Q: What surface of the target does the binder cover?

A: The target is a HicA family toxin from a Collinsella type II toxin-antitoxin system, and the site spans one face of a helix and the neighbouring strands and loops. Every structure and binding change here is computed, not measured.

Q: The target sequence is: MPLSYQELIEEIFAHGGTFVRHGRSHDQYASASGEPIWVPRHRGDAPKGLERKVFKQLRLGEQGLRRVK

The starting antibody Fv, numbered sequentially along each chain, is: VH: EVQLVQSGAEVKKPGESLKISCKGSGYSSTRSWIGWVRQMPGKGLEWMGIIYLSYGVKRYSPSFQGQVTISADKSITTAYLQWSSLKASDTAMYYCARVRMGRGIDYWGQGTLVTVSS VL: DIVMTQTPLSSPVTLGQPASISCRSSQSLYGVGNKNRLSWLQQRPGQPPRLLIYDASTRASGVPDRFSGSGAGTDFTLKISRVEAEDVGVYYCMQYIQIPFTFGGGTKVEIK

Modelled complex:
């Protein structure tokens, strides 16, 4: 089952992400390491491509923190 | 229908441990947060913290950090609030609530009254 | 933390008359989706809180239209157009733009 946009936002927060600001058509979040993550302001299911990109960014943010330490 | 059913009222003495529960039903996703709210007798609502059911990731309000433990069992959609050593000042009503980030609290449990007295 | 200041502390009203409750936040609540992340909760005597209004002005399911929310940024108002006996209780505002979520101190609505 694809994630909804709301579920994708919940995953961002669960991986240590934070809300940063709203943009014109997208909202900006930050990963645990501070890397920007952009999510369209839509309802319903997120495209699989967006889901994959966001999860990649979340994993890189977590890995970046581990490398620094 | 979304429901949050909490464990029953507790009467305890200072120094005892306690774990209360909040079982969710009527929704199919563990991709949600359960929050805990304290209400001391005659007082307002205080946010204690939240937990993400899928991963057990938790965030506490600063005044409750180190004072309680929030945990979850995602297999039964249940969150827990736990004290290792109760104080009389822990006497309060404790509510659980379903949280969706960016939407706030949409459903509340019935409350668990905890009374701590000598 | 965002401080939520609620006034009045107590609002005694004559049955059938309007009530108005103010909530002020220490920071703007304007956020995701161009929505003000402010809820109004009702707690009737002996009951858990329930959601009345979210996103500052949107009524939750099953909430009578005599309840309305307004405001933006840092200043918000809950209005009850004609208070009924069942409206007795304590009303709270709550911000959900950032963790930790924070509540106003509450306003007790009672029939005089």
């Amino acid at each position: 089952m694809p994630l909804s946009y709301q579920e994708l936002i919940e995953e961002i927060f669960a991986h240590g992400g934070t809300f940063v600001r709203h943009g014109r058509s997208h909202d900006q979040y930050a990963s645990a390491s501070g890397e920007p993550i952009w999510v369209p302001r839509h309802r319903g299911d997120a495209p699989k491509g967006l889901e994959r990109k966001v999860f990649k960014q979340l994993r890189l943010g977590e890995q970046g923190l581990r490398r620094v330490k | 229908e979304v429901q949050l059913v909490q464990s029953g009222a507790e009467v305890k003495k200072p120094g005892e441990s306690l774990k209360i529960s909040c079982k969710g039903s009527g929704y199919s996703s563990t991709r949600s947060w359960i929050g805990w709210v304290r209400q001391m007798p005659g007082k307002g609502l205080e946010w204690m913290g939240i937990i993400y059911l899928s991963y057990g990731v938790k965030r506490y309000s600063p005044s409750f950090q180190g004072q309680v433990t929030i945990s979850a069992d995602k297999s039964i959609t249940t969150a827990y609030l736990q004290w290792s050593s109760l104080k009389a000042s822990d006497t309060a009503m404790y509510y659980c609530a379903r949280v969706r980030m960016g939407r706030g609290i949409d459903y509340w449990g019935q409350g668990t009254l905890v009374t701590v007295s000598s | 933390d965002i401080v939520m200041t609620q006034t009045p502390l107590s609002s005694p009203v004559t049955l059938g008359q309007p009530a108005s409750i103010s909530c002020r936040s220490s920071q703007s609540l304007y956020g995701v989706g161009n929505k003000n992340r402010l809820s109004w909760l009702q707690q009737r005597p002996g009951q858990p809180p329930r959601l009345l209004i979210y996103d500052a002005s949107t009524r939750a399911s099953g909430v009578p239209d005599r309840f309305s929310g307004s405001g933006a940024g840092t200043d918000f108002t809950l209005k009850i157009s004609r208070v009924e006996a069942e409206d007795v209780g304590v009303y709270y505002c709550m911000q959900y733009i950032q963790i930790p979520f924070t509540f106003g101190g509450g306003t007790k609505v009672e029939i005089k």

Would heavy-chain Arg31 to Tyr, together with light-chain Val32 to Asp, disrupt binding?

A: The start has no reliable pose, so the old residues' contacts are unknown. Yes, predicted binding is weakened, and the start remains the current lead. The variant cannot be placed either, and neither mutation can be blamed alone.

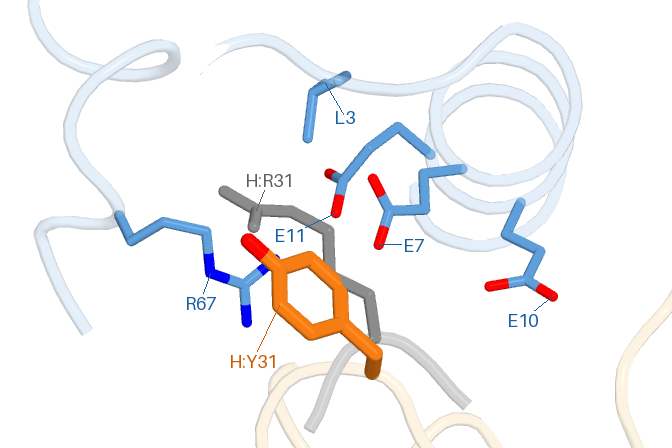
Heavy-chain Arg31 to Tyr near target Leu3, Glu7, Glu10 and Glu11, with the old side chain gray, the new one orange and target residues blue. Throughout, dashed lines are the polar contacts of just the one model drawn; only those that persist from model to model count as bonds in the text.

Q: Does light-chain Gly33 to Gln, in CDR-L1, reduce the binder's hold?

A: No, the modelled hold is about the same, and the mutation is set aside. Glutamine adds hydrogen-bonding groups, but the pose stays too uncertain to assign partners.

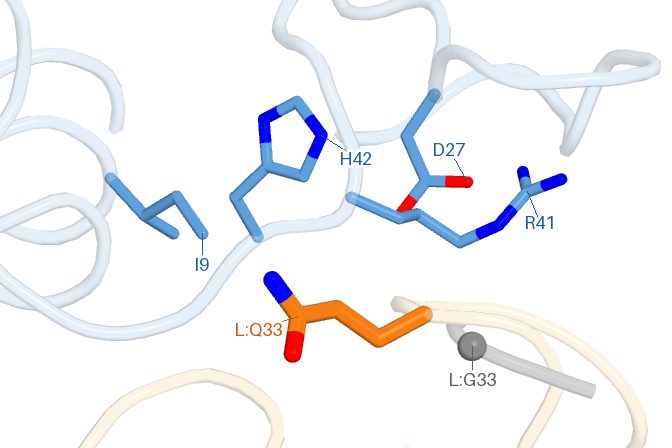
Light-chain Gly33 to Gln, with target Ile9, Asp27, Arg41 and His42.

Q: Is binding worse or better with light-chain Gly31 to Glu, in the same loop?

A: Neither; it is predicted to be roughly unchanged. The added negative charge brings no settled pose.

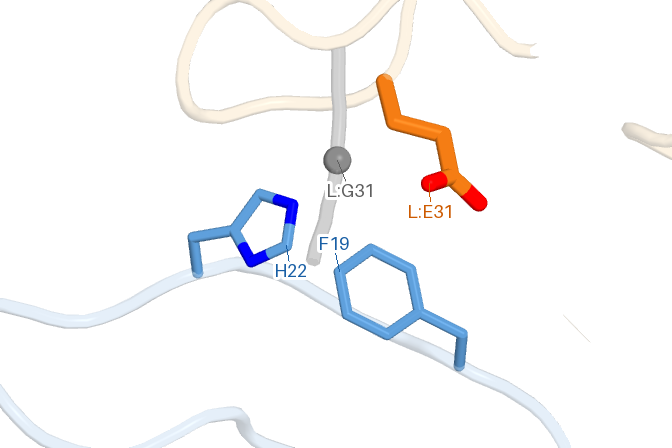
Light-chain Gly31 to Glu, with target Phe19 and His22.

Q: Does heavy-chain Ser29 to Tyr, in CDR-H1, retain, exceed or fall short of the current lead's binding?

A: It roughly retains it in the prediction. The side chain is much larger, but the docking remains unclear.

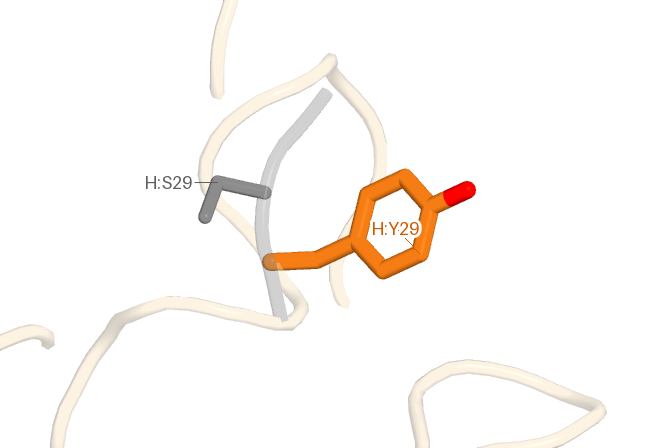
Heavy-chain Ser29 to Tyr, with the old binder overlaid on the new pose and no target residue close enough to draw.

Q: Is complex formation favoured or disfavoured by heavy-chain Trp33 to Tyr, also in CDR-H1?

A: Neither; computed formation is about the same with the smaller ring. Without a dependable pose, that says little about the position's importance.

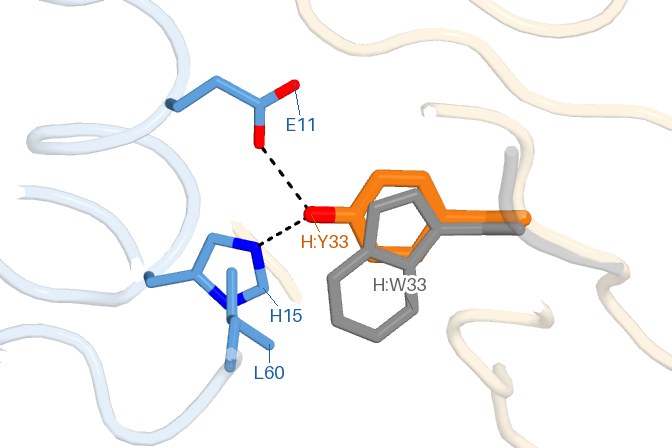
Heavy-chain Trp33 to Tyr, with target Glu11, His15 and Leu60 and the old binder overlaid on the new pose.

Q: Would heavy-chain Arg103 to Ser, in CDR-H3, disrupt binding?

A: No, predicted binding looks undisturbed by losing this charge. Contacts remain unresolved, and the start is still the current lead.

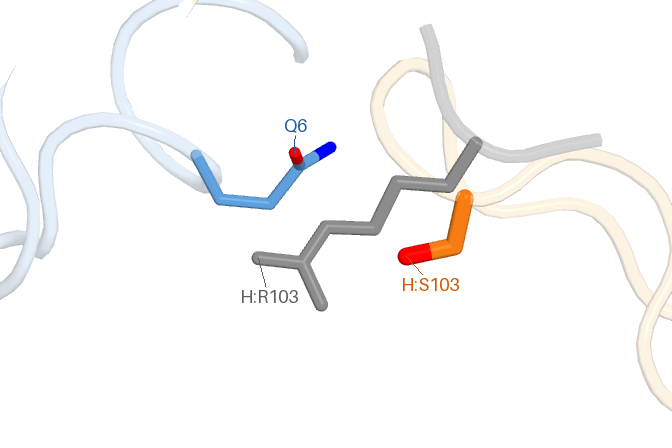
Heavy-chain Arg103 to Ser, with target Gln6.

Q: Does pairing light-chain Val32 to Gly with light-chain Gly33 to Gln loosen the hold?

A: No, the predicted hold becomes firmer, and both mutations enter the current lead. A defined pose appears. Light-chain Gln33 rests against target Ile9 and Arg41, makes a backbone hydrogen bond to target Asp27, and hydrogen-bonds to the backbone of target Pro40 and His42. Light-chain Gly32 only grazes target Phe19, Asp27 and Tyr29.

Since the glutamine alone changes little, replacing the valine matters, at least in this pairing. Glycine probably gives the loop room or flexibility to settle against the strands.

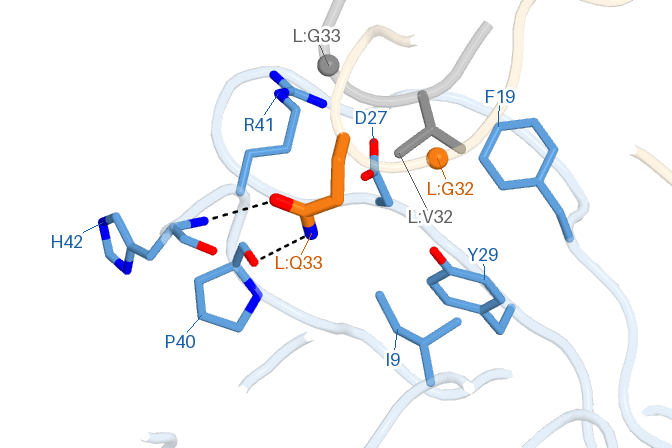
Light-chain Val32 to Gly and Gly33 to Gln, with target Ile9, Phe19, Asp27, Tyr29, Pro40, Arg41 and His42.

Q: Is binding worse or better with light-chain Asn34 to Asp?

A: This CDR-L1 asparagine only brushes target His22 and Arg41. Predicted binding is far worse, so Asn34 stays. The variant has no reliable pose, and such light contacts do not explain the loss, though a negative charge may be unwelcome near target Asp27.

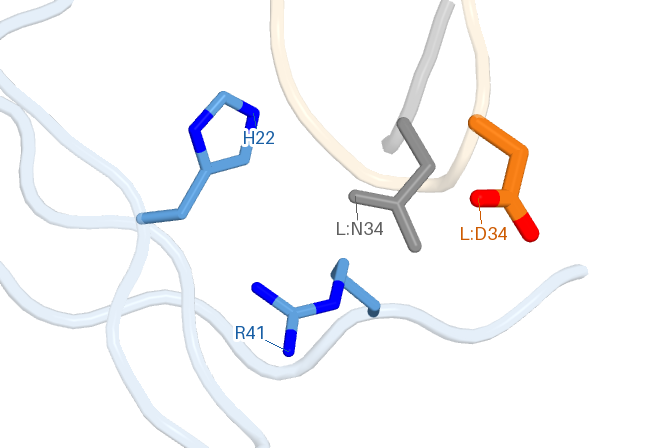
Light-chain Asn34 to Asp, overlaid on the earlier pose, with target His22 and Arg41.

Q: Does heavy-chain Tyr55 to Phe retain, exceed or fall short of the current lead's binding?

A: This CDR-H2 tyrosine hydrogen-bonds to target Glu11 and lies against Glu11, Ala14 and His15 on the helix. The variant falls far short in the prediction and is dropped. Its pose is uncertain, but only a hydroxyl is removed, which suggests that the bond to Glu11 is an anchor.

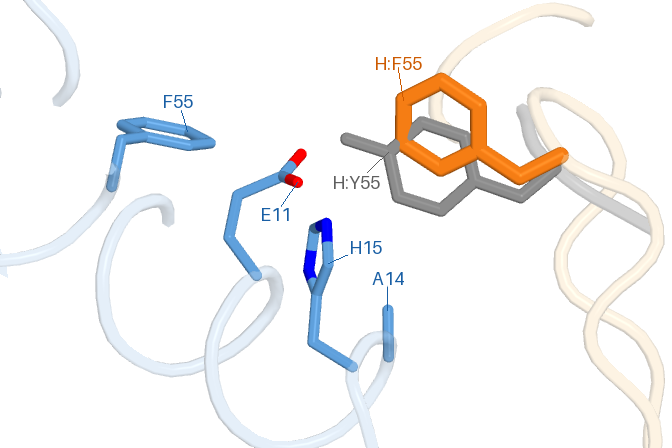
Heavy-chain Tyr55 to Phe, overlaid on the earlier pose, with target Glu11, Ala14, His15 and Phe55.

Q: Is complex formation favoured or disfavoured by light-chain Tyr30 to Ser with light-chain Asn34 to Tyr?

A: Tyr30 leans on target His22, which Asn34 skims along with target Arg41. Formation is predicted to be disfavoured, and neither mutation is kept. With no clear pose, the cause could be the lost ring, the added bulk or both.

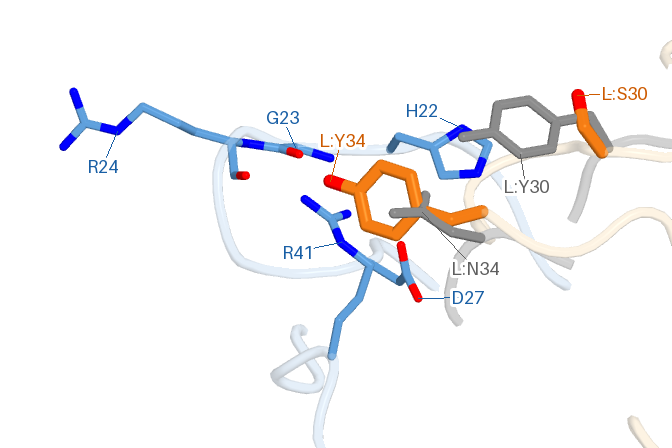
Light-chain Tyr30 to Ser and Asn34 to Tyr, overlaid on the earlier pose, with target His22, Arg24, Asp27 and Arg41.

Q: Would light-chain Tyr30 to Gln, replacing only that ring against target His22, disrupt binding?

A: Yes, modelled binding is weakened, so Tyr30 stays. The glutamine finds no consistent partner and the pose shifts. Heavy-chain Ser29 gains a hydrogen bond to target Glu7, while light-chain Gln33 loses its backbone bond to target Asp27. The ring's contact with histidine seems to help position CDR-L1.

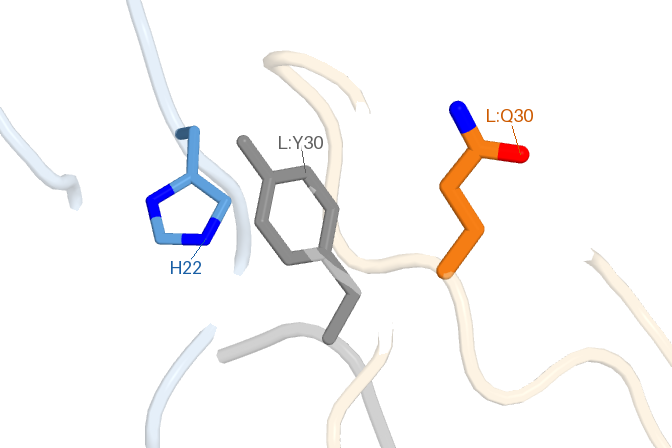
Light-chain Tyr30 to Gln, with target His22.

Q: Does heavy-chain Arg31 to Tyr with light-chain Asn34 to Thr reduce the hold?

A: In the current lead, Arg31 of CDR-H1 touches target Leu3 and forms a salt bridge with target Glu11, while Asn34 has only its glancing contacts. Yes, the predicted hold is greatly reduced, and both mutations are discarded. No trustworthy pose remains. Losing the salt bridge is a plausible cause, but the threonine may contribute.

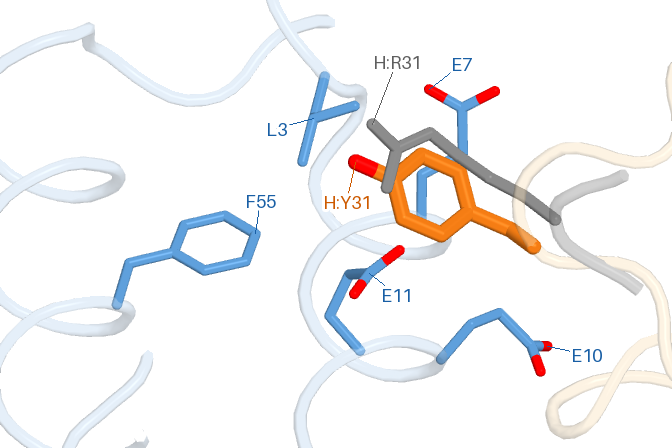
Heavy-chain Arg31 to Tyr, overlaid on the earlier pose, with target Leu3, Glu7, Glu10, Glu11 and Phe55.

Q: Is binding worse or better with heavy-chain Gly102 to Thr?

A: This CDR-H3 glycine makes a backbone hydrogen bond to target Glu10. Predicted binding is far better, and the variant becomes the current lead. Threonine keeps that bond, adds a side-chain hydrogen bond to Glu10, and nestles against target Gln6 and Ile9. Heavy-chain Arg100 also gains contact with Glu10, while light-chain Gln33 loses its packing against target Arg41.

Threonine probably suits this spot because it offers both a hydroxyl for the carboxylate and a methyl for the nonpolar surface beside it.

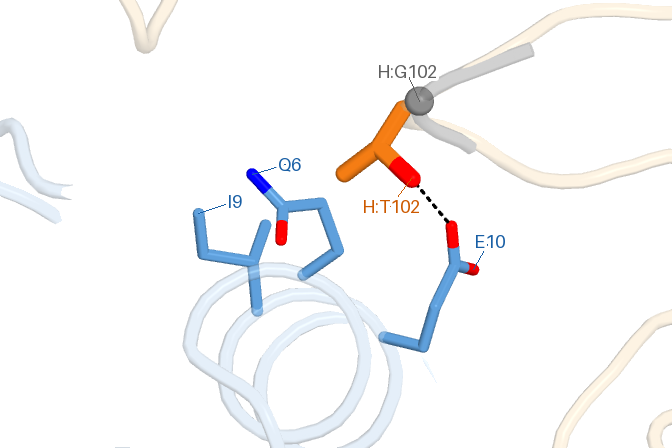
Heavy-chain Gly102 to Thr, with target Gln6, Ile9 and Glu10.

Q: Does heavy-chain Arg31 to Lys retain, exceed or fall short of the current lead's binding?

A: The arginine now lies along target Leu3 and Glu7 and keeps its salt bridge with target Glu11. Computed binding falls far short, so Arg31 stays. The pose moves, and lysine scarcely reaches Glu11. Charge alone appears insufficient; arginine's longer reach and broad guanidinium group probably matter.

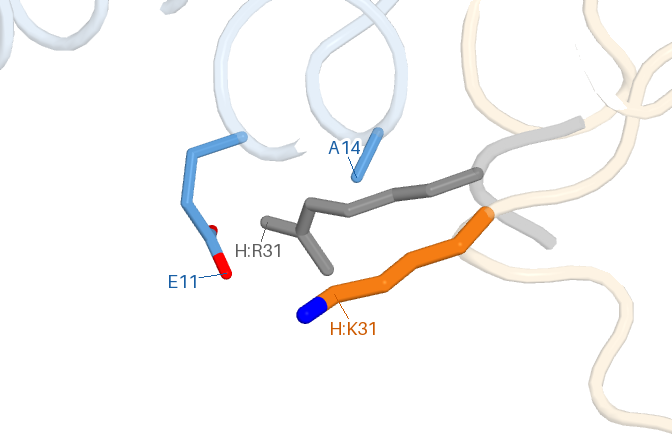
Heavy-chain Arg31 to Lys, with target Glu11 and Ala14 and the old binder overlaid on the new pose.

Q: Is complex formation favoured or disfavoured by heavy-chain Trp33 to Phe?

A: The tryptophan hydrogen-bonds to target Glu10 and covers target Phe13 and Ala14. Formation is disfavoured in the model, so Trp33 stays. Phenylalanine touches the same residues but lacks the hydrogen bond. Heavy-chain Tyr55 and Arg100 also lose their packing against target Glu11 and Glu10, respectively.

The indole's NH and size likely both help. Tyrosine's neutral result in the starting design may reflect the lack of a settled interface to disturb.

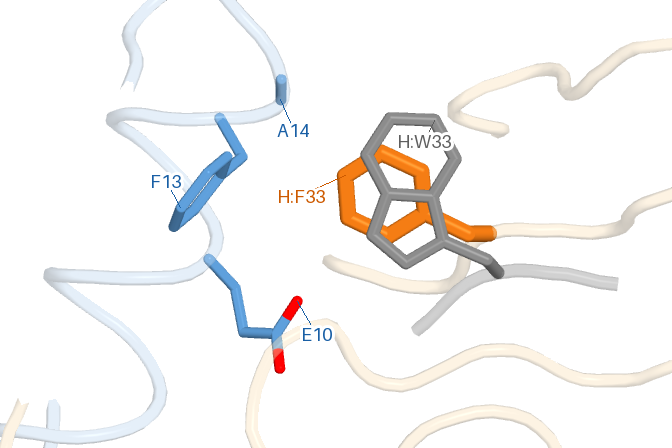
Heavy-chain Trp33 to Phe, with target Glu10, Phe13 and Ala14.

Q: Would heavy-chain Arg100 to Tyr disrupt binding?

A: This CDR-H3 arginine rests against target Glu10 without a salt bridge. No, the mutation is predicted to enhance binding, and it joins the current lead. Tyrosine rests against the same glutamate, so the contacts do not explain the gain. A stiffer side chain may steady the loop.

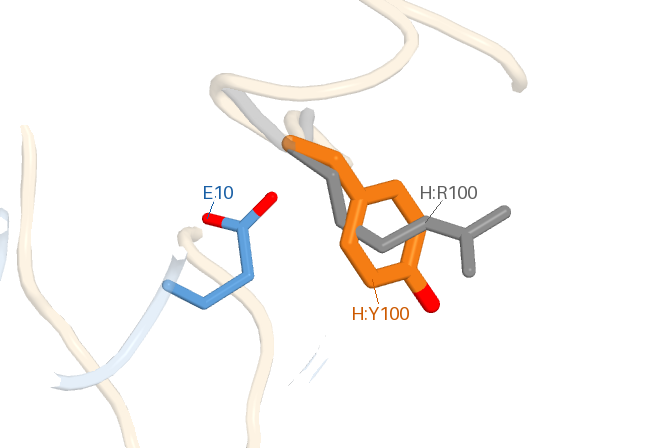
Heavy-chain Arg100 to Tyr, with target Glu10.

Q: Which design ranks best overall?

A: The one carrying light-chain Val32 to Gly and Gly33 to Gln, plus heavy-chain Gly102 to Thr and Arg100 to Tyr. Its predicted binding is far better than the start's, with a confidently modelled interface.

Its sequence is: VH: EVQLVQSGAEVKKPGESLKISCKGSGYSSTRSWIGWVRQMPGKGLEWMGIIYLSYGVKRYSPSFQGQVTISADKSITTAYLQWSSLKASDTAMYYCARVYMTRGIDYWGQGTLVTVSS VL: DIVMTQTPLSSPVTLGQPASISCRSSQSLYGGQNKNRLSWLQQRPGQPPRLLIYDASTRASGVPDRFSGSGAGTDFTLKISRVEAEDVGVYYCMQYIQIPFTFGGGTKVEIK

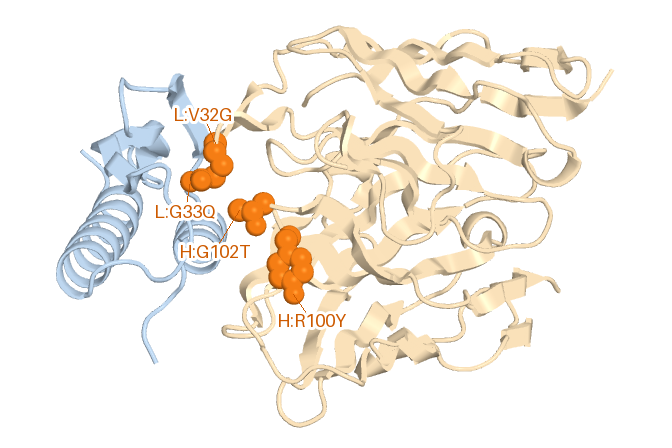
The whole final complex, with the target pale blue, the binder pale orange and side chains that differ from the start as orange spheres.

Q: What does this target want from a binder?

A: The predictions favour surrounding the target's helical Glu10 and Glu11 with hydrogen-bond donors that also pack against the helix. Glu11 takes a salt bridge from heavy-chain Arg31 and hydrogen bonds from heavy-chain Tyr52 and Tyr55. Glu10 takes bonds from heavy-chain Trp33, the Met101 backbone, and Thr102's backbone and hydroxyl, with Tyr100 alongside. Several of these residues also cover target Ile9, Phe13 or Ala14.

On the light chain, they favour aromatic Tyr30 against target His22, a backbone bond from Gly31 to that histidine, and tiny Gly32 paired with Gln33, which reaches target Ile9 and Asp27.

They disfavour aspartate at light-chain position 34 and losing the ring at light-chain position 30. Even conservative heavy-chain swaps, Arg31 to Lys, Tyr55 to Phe and Trp33 to Phe, cost predicted binding, probably because each gives up a bond to one of the target's glutamates.